# Antibody swaps against a UspA family nucleotide-binding protein

Target, a UspA family nucleotide-binding protein (residues unprefixed): MAPSNVLVALDGSPLAEDALAHALETFECRVTVLNVVTPIDGSMSEGGIVGADEERRQSARERTEQIVERVSTDQDDDRTVETVVEVGDPAEAILSFVDEHDVDHVVIGSHGGDRGRLARRLLGTVTTAVVGEAPVTVTVVR

Starting antibody Fv (heavy chain H:, light chain L:, each numbered sequentially): VH: QVQLVQSGAEVKKPGSSVKVSCKASGYTFSPYVIHWVRQAPGQGLEWIGYIEMYNGVTEYNQKFKDKATITADESTNTAYMELSSLRSEDTAVYYCARLGRISGYWGQGTLVTVSS VL: DIQMTQSPSTLSASVGDRVTITCSASSSVRYVHWYQQKPGKAPKLLIYTTSNLQSGVPARFSGSGSGTEFTLTISSLQPDDFATYYCHQKSNYIATFGQGTKVEVK

Folding the sequences together gives this model.
């Protein structure tokens, strides 16, 4: 059965753009791009965002929108690709979004960096957690 | 530990309106989706609608589309539901909830009593 | 919209009894959840995705079913289990609940 609600998880690596491109080429349904910024040595008490983390959140939002613009075509104009930027733990944020939004497919890069041949054969920490815990199909883009 | 804390009980006259709040805490992140559910005295659970906290998008049960207005303030992790043109039939406990594939977190409920 | 119908509406039982509650959907659903609610309290999730126990829920609770027919079973009823039970599903962002089954003291 074809997916109807796809989440693309960005981790700031070159593979993130490939993951989004794959999703847009493969699926014609709702696509949400989630970028999670990890907190810098600050407190996240009561869900608050300290000033340095907010600045990083805004920078991540701008970068995410630029990635979406680069990957999207004119054919995607009626298909608004929604972007979400959160501060917190990437695996937890991805899994919570899947839980709450009836996401039925996740697209994610194999790892957070491009570090030669050995790194390409290993899943990153976030990808490993999502693959192991997500209750839906996960496509890992390499 | 997820907590949803709602505003206190309200007693209202017919024809007035009420706004119920639902503040989320204990998350690593802002809540993504908040649902509202009604339970009239002695009755079952009735879904009203939801809001996506991060973009303000809402969907409503058609029964409540002209009765309820759901809004949110992401910066305070608070969702709101306003009920308009209250009638005695609107007397109920109103819950906010996160209704996920593997989760179900509910506020304590807000009793709204409409008495003529 | 998918309608969820529970049976029975009320069930009188004694401690130690095996209790079975059924939930029928008007069209096929992927899974259902089961909630427990006590008077004056919010619903509490017992079982998610048809058969998985929520953390902290006693093993005497179980769920099964597929398609349009689902069941909640309490293998040996305890005093804490007298409550109202709801099945729930969410499809295309629309949530629906069964009308509830009240389990009360015989």
């Amino acid at each position: 059965m074809a997916p109807s609600n796809v989440l693309v998880a960005l981790d700031g690596s070159p593979l993130a753009e490939d993951a989004l491109a794959h999703a847009l080429e493969t699926f014609e349904c709702r696509v949400t791009v989630l970028n999670v910024v990890t907190p810098i040595d600050g407190s996240m008490s009561e869900g608050g965002i300290v000033g340095a983390d907010e600045e990083r959140r805004q920078s991540a939002r701008e970068r995410t929108e630029q990635i979406v613009e680069r990957v999207s075509t004119d054919q995607d104009d009626d298909r608004t690709v929604e972007t979400v930027v959160e501060v917190g733990d990437p695996a937890e944020a991805i899994l919570s979004f899947v839980d709450e939004h009836d996401v039925d497919h996740v697209v994610i890069g194999s790892h957070g960096g491009d570090r030669g041949r050995l790194a390409r054969r290993l899943l990153g920490t976030v990808t490993t957690a999502v693959v192991g815990e997500a209750p839906v199909t996960v496509t890992v883009v390499r | 530990q997820v907590q949803l804390v709602q505003s206190g009980a309200e007693v209202k006259k017919p024809g007035s309106s009420v706004k119920v709040s639902c503040k989320a805490s204990g998350y690593t992140f802002s809540p993504y989706v908040i649902h509202w559910v009604r339970q009239a005295p002695g009755q079952g659970l009735e879904w009203i609608g939801y809001i996506e906290m991060y973009n303000g998008v809402t969907e409503y049960n058609q029964k409540f589309k002209d009765k309820a207005t759901i809004t949110a303030d992401e910066s305070t992790n608070t969702a709101y539901m306003e009920l308009s043109s209250l009638r005695s039939e609107d007397t109920a406990v109103y819950y906010c909830a996160r209704l996920g594939r593997i989760s179900g977190y509910w506020g304590q409920g807000t009793l709204v009593t409409v008495s003529s | 919209d998918i309608q969820m119908t529970q049976s029975p509406s009320t069930l009188s039982a004694s401690v130690g009894d095996r209790v079975t509650i059924t939930c029928s959907a008007s069209s096929s659903v992927r899974y259902v959840h089961w909630y427990q609610q006590k008077p004056g309290k919010a619903p509490k999730l017992l079982i998610y995705t048809t058969s998985n126990l929520q953390s902290g829920v006693p093993a005497r609770f179980s769920g099964s079913g597929s398609g349009t027919e689902f069941t909640l079973t309490i293998s040996s009823l305890q005093p804490d289990d007298f409550a109202t039970y709801y099945c729930h599903q969410k499809s295309n962002y629309i949530a629906t609940f069964g009308q509830g089954t009240k389990v009360e003291v015989k």

All structures here are computed rather than measured, so read every effect on binding as a prediction.

## 1. CDR-H1 and CDR-H3

How does the starting design, the first baseline, respond to H:Y27F, H:V33L, H:R98S and H:I102L?

Result: Predicted affinity falls sharply. The candidate cannot be reliably placed on the target. In the baseline, H:Arg98 forms a salt bridge with target Glu100, and H:Val33 rests against His101. Serine cannot keep that charge pairing and leucine may crowd its site, but neither swap is tested alone.

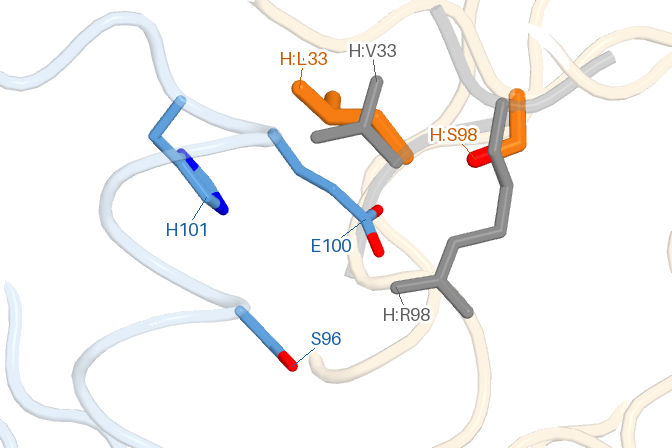
H:V33L and H:R98S near target Ser96, Glu100 and His101, with old side chains gray, new ones orange and target residues blue. Throughout, dashed lines are the polar contacts of just the one model drawn; a bond that most other predictions lack is treated as absent in the text.

## 2. CDR-H2 and CDR-L3

What do H:E52M and L:S91E do together?

Result: The pair is predicted to strengthen binding and joins the baseline. H:Glu52 sits near target Glu82, so neutral methionine probably relieves repulsion while keeping the contact with His101. L:Glu91 only grazes Asp102. Elsewhere, H:Tyr54 gains a hydrogen bond to Glu82, and L:Arg30 a salt bridge with Asp102.

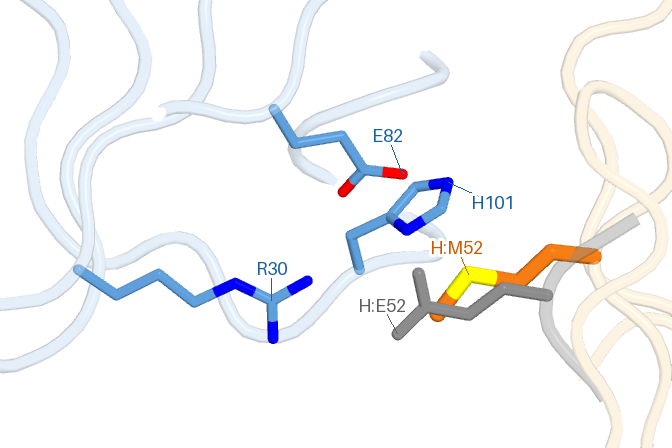
H:E52M with target Arg30, Glu82 and His101.

## 3. The heavy-chain loops and CDR-L3

Where does a candidate with H:S30N, H:M52F, H:G100Y and L:E91D rank?

Result: It ranks far lower, and its position on the target is uncertain. Baseline H:Gly100 lightly touches target Asp99 and Glu100, where a tyrosine ring may not fit. The larger H:Phe52, or either remaining swap, could also contribute.

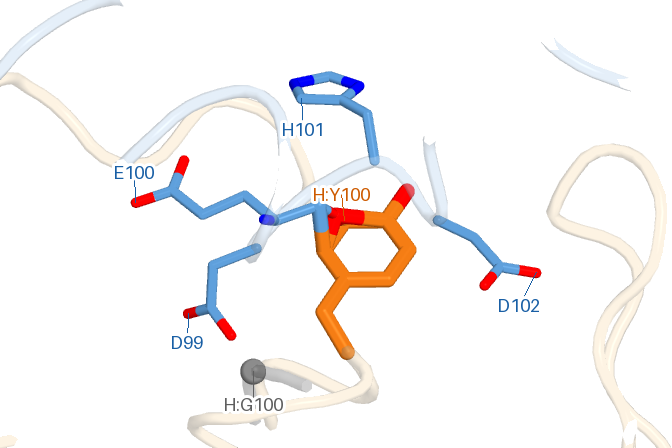
H:G100Y with target Asp99, Glu100, His101 and Asp102.

## 4. CDR1 and CDR3 of both chains

What follows from H:V33H, H:L99H, L:R30N and L:N92R?

Result: Computed binding goes down steeply, and the antibody docks differently. H:Val33's contacts with target Glu100 and His101 give way to H:His33 lying against Asp78 and hydrogen bonding to Thr80. Both light-chain positions lose their bonds to Asp102, and L:Arg92 pairs with Glu69. The new contacts appear to be poor substitutes for the old ones.

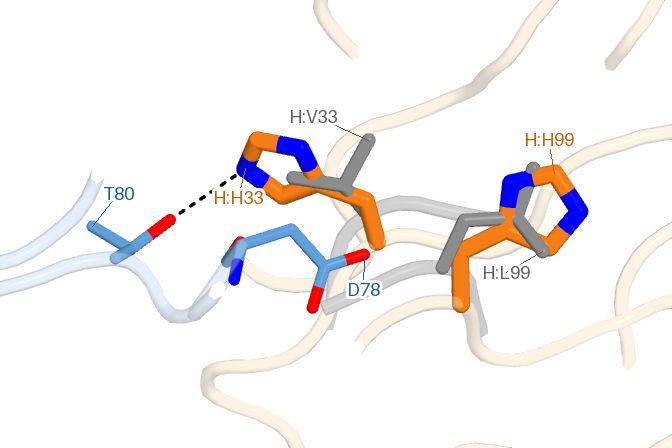
An overlay of H:V33H and H:L99H with target Asp78 and Thr80.

## 5. CDR-H2 and CDR-L3

Does computed binding move with H:M52I and L:A95S?

Result: It goes up, and both swaps carry forward. The contacts do not explain why: H:Ile52 touches target His101 less than methionine does, and neither L:Ala95 nor L:Ser95 has a lasting target contact. Isoleucine does keep the heavy-chain position uncharged.

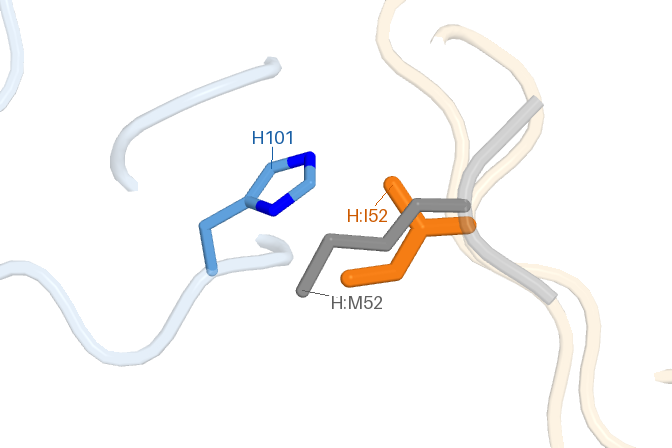
H:M52I beside target His101.

## 6. Two loops on each chain

What is the effect of H:I52V, H:I102V, L:R30L and L:K90R?

Result: The set is computed to be strongly unfavorable. L:Leu30 cannot make arginine's salt bridge with target Asp102, although L:Arg90 preserves lysine's. H:Val102 keeps the backbone hydrogen bond to Asp99 but no longer packs against Pro135, while H:Val52 still just brushes His101. The lost charge pair and lost packing are both plausible causes.

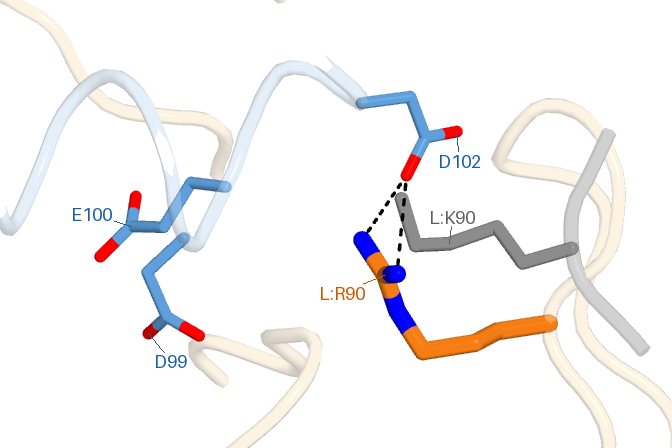
L:K90R with target Asp99, Glu100 and Asp102.

## 7. CDR-H1 and CDR-H3

How does the pair H:Y27I and H:R101G fare?

Result: It is predicted to weaken binding greatly, and no dependable complex emerges. Baseline H:Tyr27 hardly meets target Glu92, whereas H:Arg101 hydrogen bonds to Asp99 through its backbone and packs against Asp99 and Pro135. Glycine removes that side chain and may loosen the loop, making it the likelier cause.

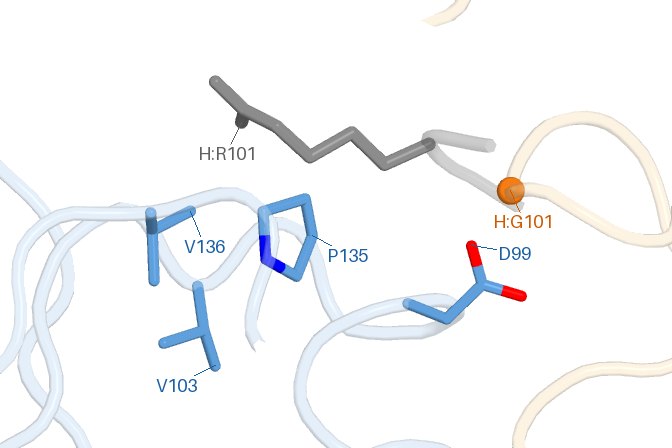
An overlay of H:R101G with target Asp99, Val103, Pro135 and Val136.

## 8. Two aromatic positions

What happens to predicted affinity with H:F29Y and L:Y93H?

Result: It falls a long way. H:Tyr29 keeps the packing against target Glu92 and Ala93 and adds Ser96. L:His93 still lies against His101 but loses tyrosine's hydrogen bonds to His101 and Asp102, and L:Asn92 also releases Asp102. New hydrogen bonds, from H:Thr28 to Glu92 and L:Tyr31 to Asp102, do not rescue the candidate. The cost could lie in the lost bonds or in accommodating H:Tyr29's hydroxyl.

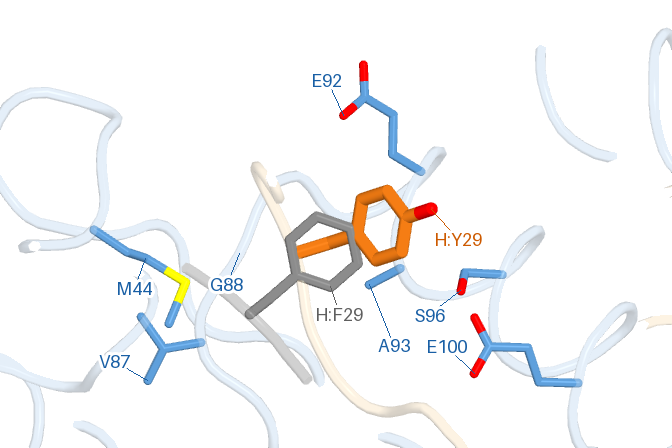
H:F29Y with target residues including Glu92, Ala93 and Ser96.

## 9. The heavy-chain loops and CDR-L3

How do H:S30Y, H:Y54L, H:R101T and L:E91H compare with the baseline?

Result: This candidate ranks lower. H:Leu54 retains contact with target Val84 but lacks tyrosine's hydrogen bond to Glu82 and its packing against Glu82, Phe97 and His101. H:Thr101 keeps the backbone bonds to Asp99 and adds a side-chain one, yet loses packing against Asp99 and Pro135. The other two positions remain marginal contacts, so the smaller side chains probably account for the decline.

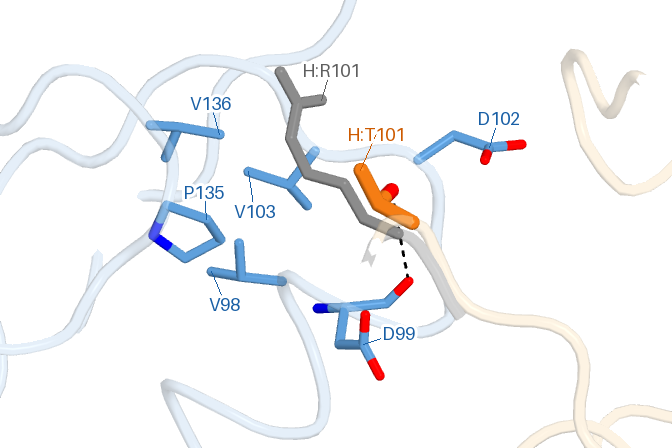
H:R101T with target residues including Asp99, Val103 and Pro135.

## 10. Two CDR-H3 arginines

What comes of combining H:R98E with H:R101Y?

Result: Computed binding goes far down, with no trustworthy docking arrangement. Glutamate puts a negative charge where H:Arg98 pairs with target Glu100, presumably turning attraction into repulsion. Tyrosine may also fit poorly where H:Arg101 meets Asp99 and Pro135.

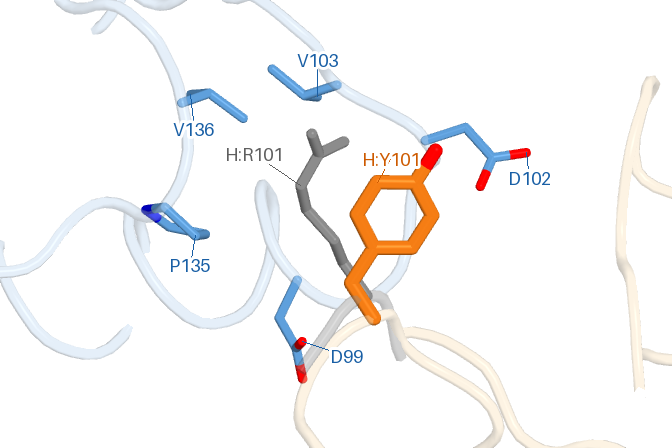
An overlay of H:R101Y with target residues including Asp99, Pro135 and Val136.

## 11. CDR-H1 and both CDR3 loops

How does a candidate carrying H:F29Y, H:V33T, H:G100V and L:K90S perform?

Result: Predicted affinity falls heavily, and the modelled complex is too uncertain to give new contacts. Serine removes the charge that L:Lys90 offers target Asp102. Threonine makes H:Val33's site against Glu100 and His101 more polar, and valine adds bulk at H:Gly100. Any of these could matter, as could H:F29Y, shared with candidate 8.

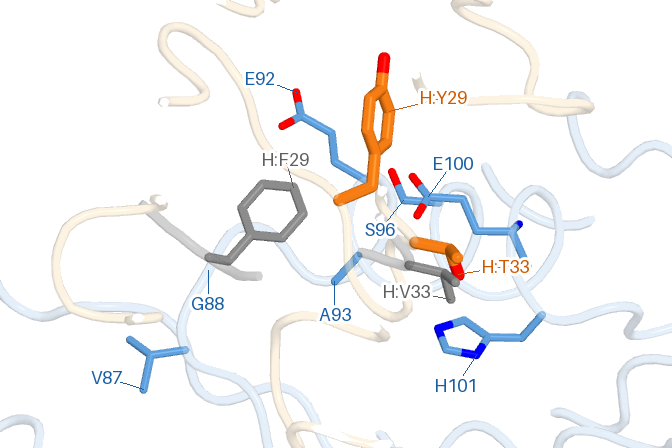
An overlay of H:F29Y and H:V33T with target residues including Glu92, Ala93, Glu100 and His101.

## 12. A tyrosine on each chain

What do you expect from H:Y27K and L:Y93G?

Result: Predicted affinity is essentially unchanged, and the baseline stays. Neither new residue holds a target contact, so L:Tyr93's bonds to His101 and Asp102 disappear, as do the links from L:Lys90 and L:Asn92 to Asp102. Meanwhile, H:Tyr32 gains packing against Glu86 and Ser96 and a hydrogen bond to the Ala93 backbone, which may compensate. This cautions against blaming candidate 8 on its lost light-chain bonds alone.

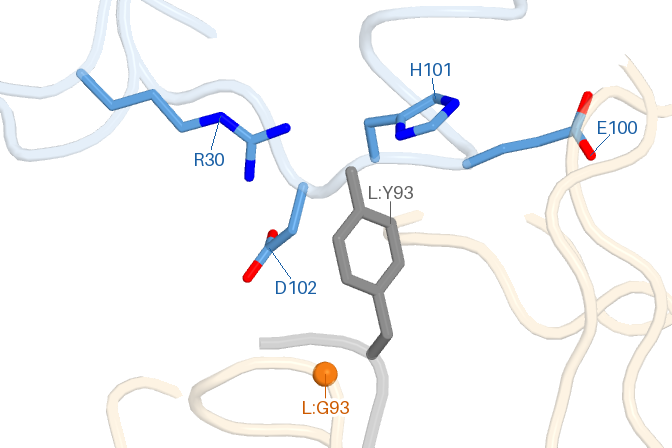
L:Y93G with target Arg30, Glu100, His101 and Asp102.

## 13. CDR-H1, CDR-H2 and CDR-L3

Where do H:P31A, H:V33L, H:N55Y and L:E91Y leave the design?

Result: The combination is computed to be highly unfavorable and yields no credible placement. Tyrosine likely disrupts H:Asn55's hydrogen bond to target Glu82. H:V33L recurs from candidate 1, suggesting, without proving, that space beside Glu100 and His101 is limited.

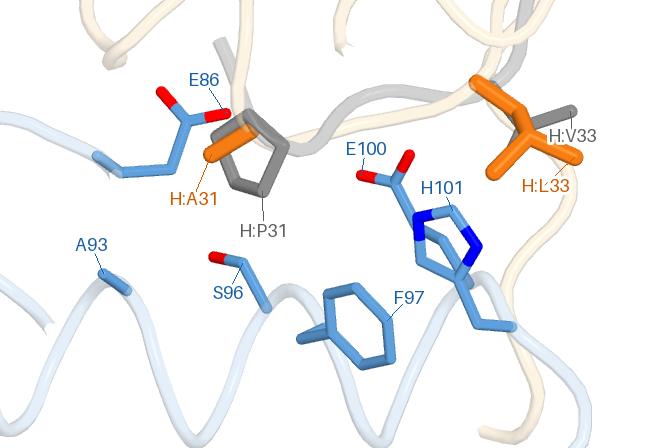
An overlay of H:P31A and H:V33L with target residues including Phe97, Glu100 and His101.

## 14. CDR-H1 and CDR-H3

What is the outcome of H:F29Q, H:S30R, H:P31L and H:S103H?

Result: Predicted affinity rises, and this candidate becomes the baseline. H:Leu31 keeps proline's backbone hydrogen bond to target His101 and adds packing against Leu34, Glu86, Ala93 and Phe97, a largely hydrophobic patch. H:Arg30 turns serine's glancing contact with Glu86 into a salt bridge, despite nearby target Arg57. H:His103 keeps the hydrogen bond to Asp99 and also packs against it. Together these gains seem to outweigh losing H:Phe29's packing against Glu92 and Ala93, as glutamine only skims Glu46 and Gly47.

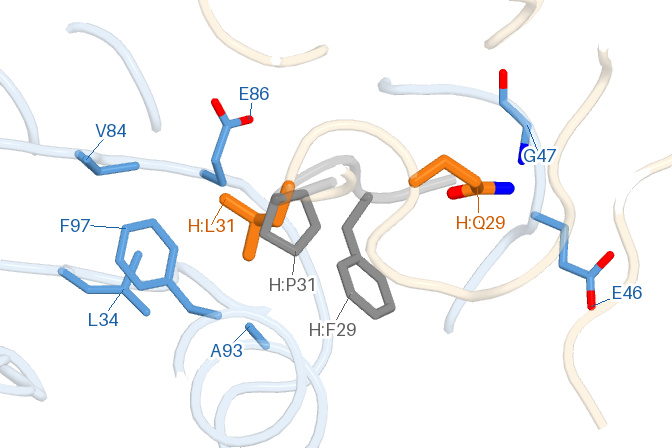
H:P31L and H:F29Q with target residues including Leu34, Glu46, Glu86, Ala93 and Phe97.

## The best design

Candidate 14 ranks highest, far above the start. It carries H:F29Q, H:S30R, H:P31L, H:E52I (by way of methionine), H:S103H, L:S91E and L:A95S, and its interface is modelled with confidence.

Final sequence: VH: QVQLVQSGAEVKKPGSSVKVSCKASGYTQRLYVIHWVRQAPGQGLEWIGYIIMYNGVTEYNQKFKDKATITADESTNTAYMELSSLRSEDTAVYYCARLGRIHGYWGQGTLVTVSS VL: DIQMTQSPSTLSASVGDRVTITCSASSSVRYVHWYQQKPGKAPKLLIYTTSNLQSGVPARFSGSGSGTEFTLTISSLQPDDFATYYCHQKENYISTFGQGTKVEVK

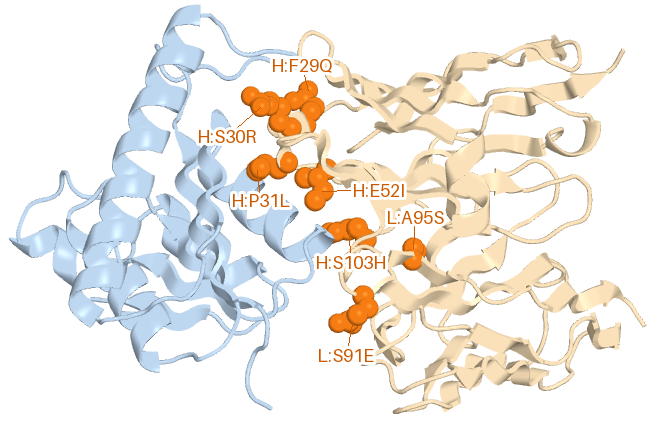
The whole final complex, with the target pale blue, the binder pale orange and side chains that differ from the start as orange spheres.

## What this target wants from a binder

The predictions favor positive side chains facing this acidic surface: H:Arg98 at target Glu100, H:Arg30 at Glu86, and L:Arg30 and L:Lys90 at Asp102. CDR-H3 holds Asp99 through backbone hydrogen bonds and H:His103, while H:Arg101 and H:Ile102 are long enough to pack against Pro135.

They also favor hydrophobic H:Leu31 on the patch around Phe97, compact H:Val33 beside His101, and uncharged isoleucine or methionine at H:52. H:Tyr54 supplies both a ring for packing and a hydroxyl for Glu82.

The predictions argue against acidic residues at H:52 or H:98, replacing H:Arg101 or H:Val33, enlarging H:Gly100, and tyrosine at H:29. The contacts of H:Phe29 and L:Tyr93 appear dispensable when others form. Because every candidate combines swaps, each of these single-position preferences remains an inference.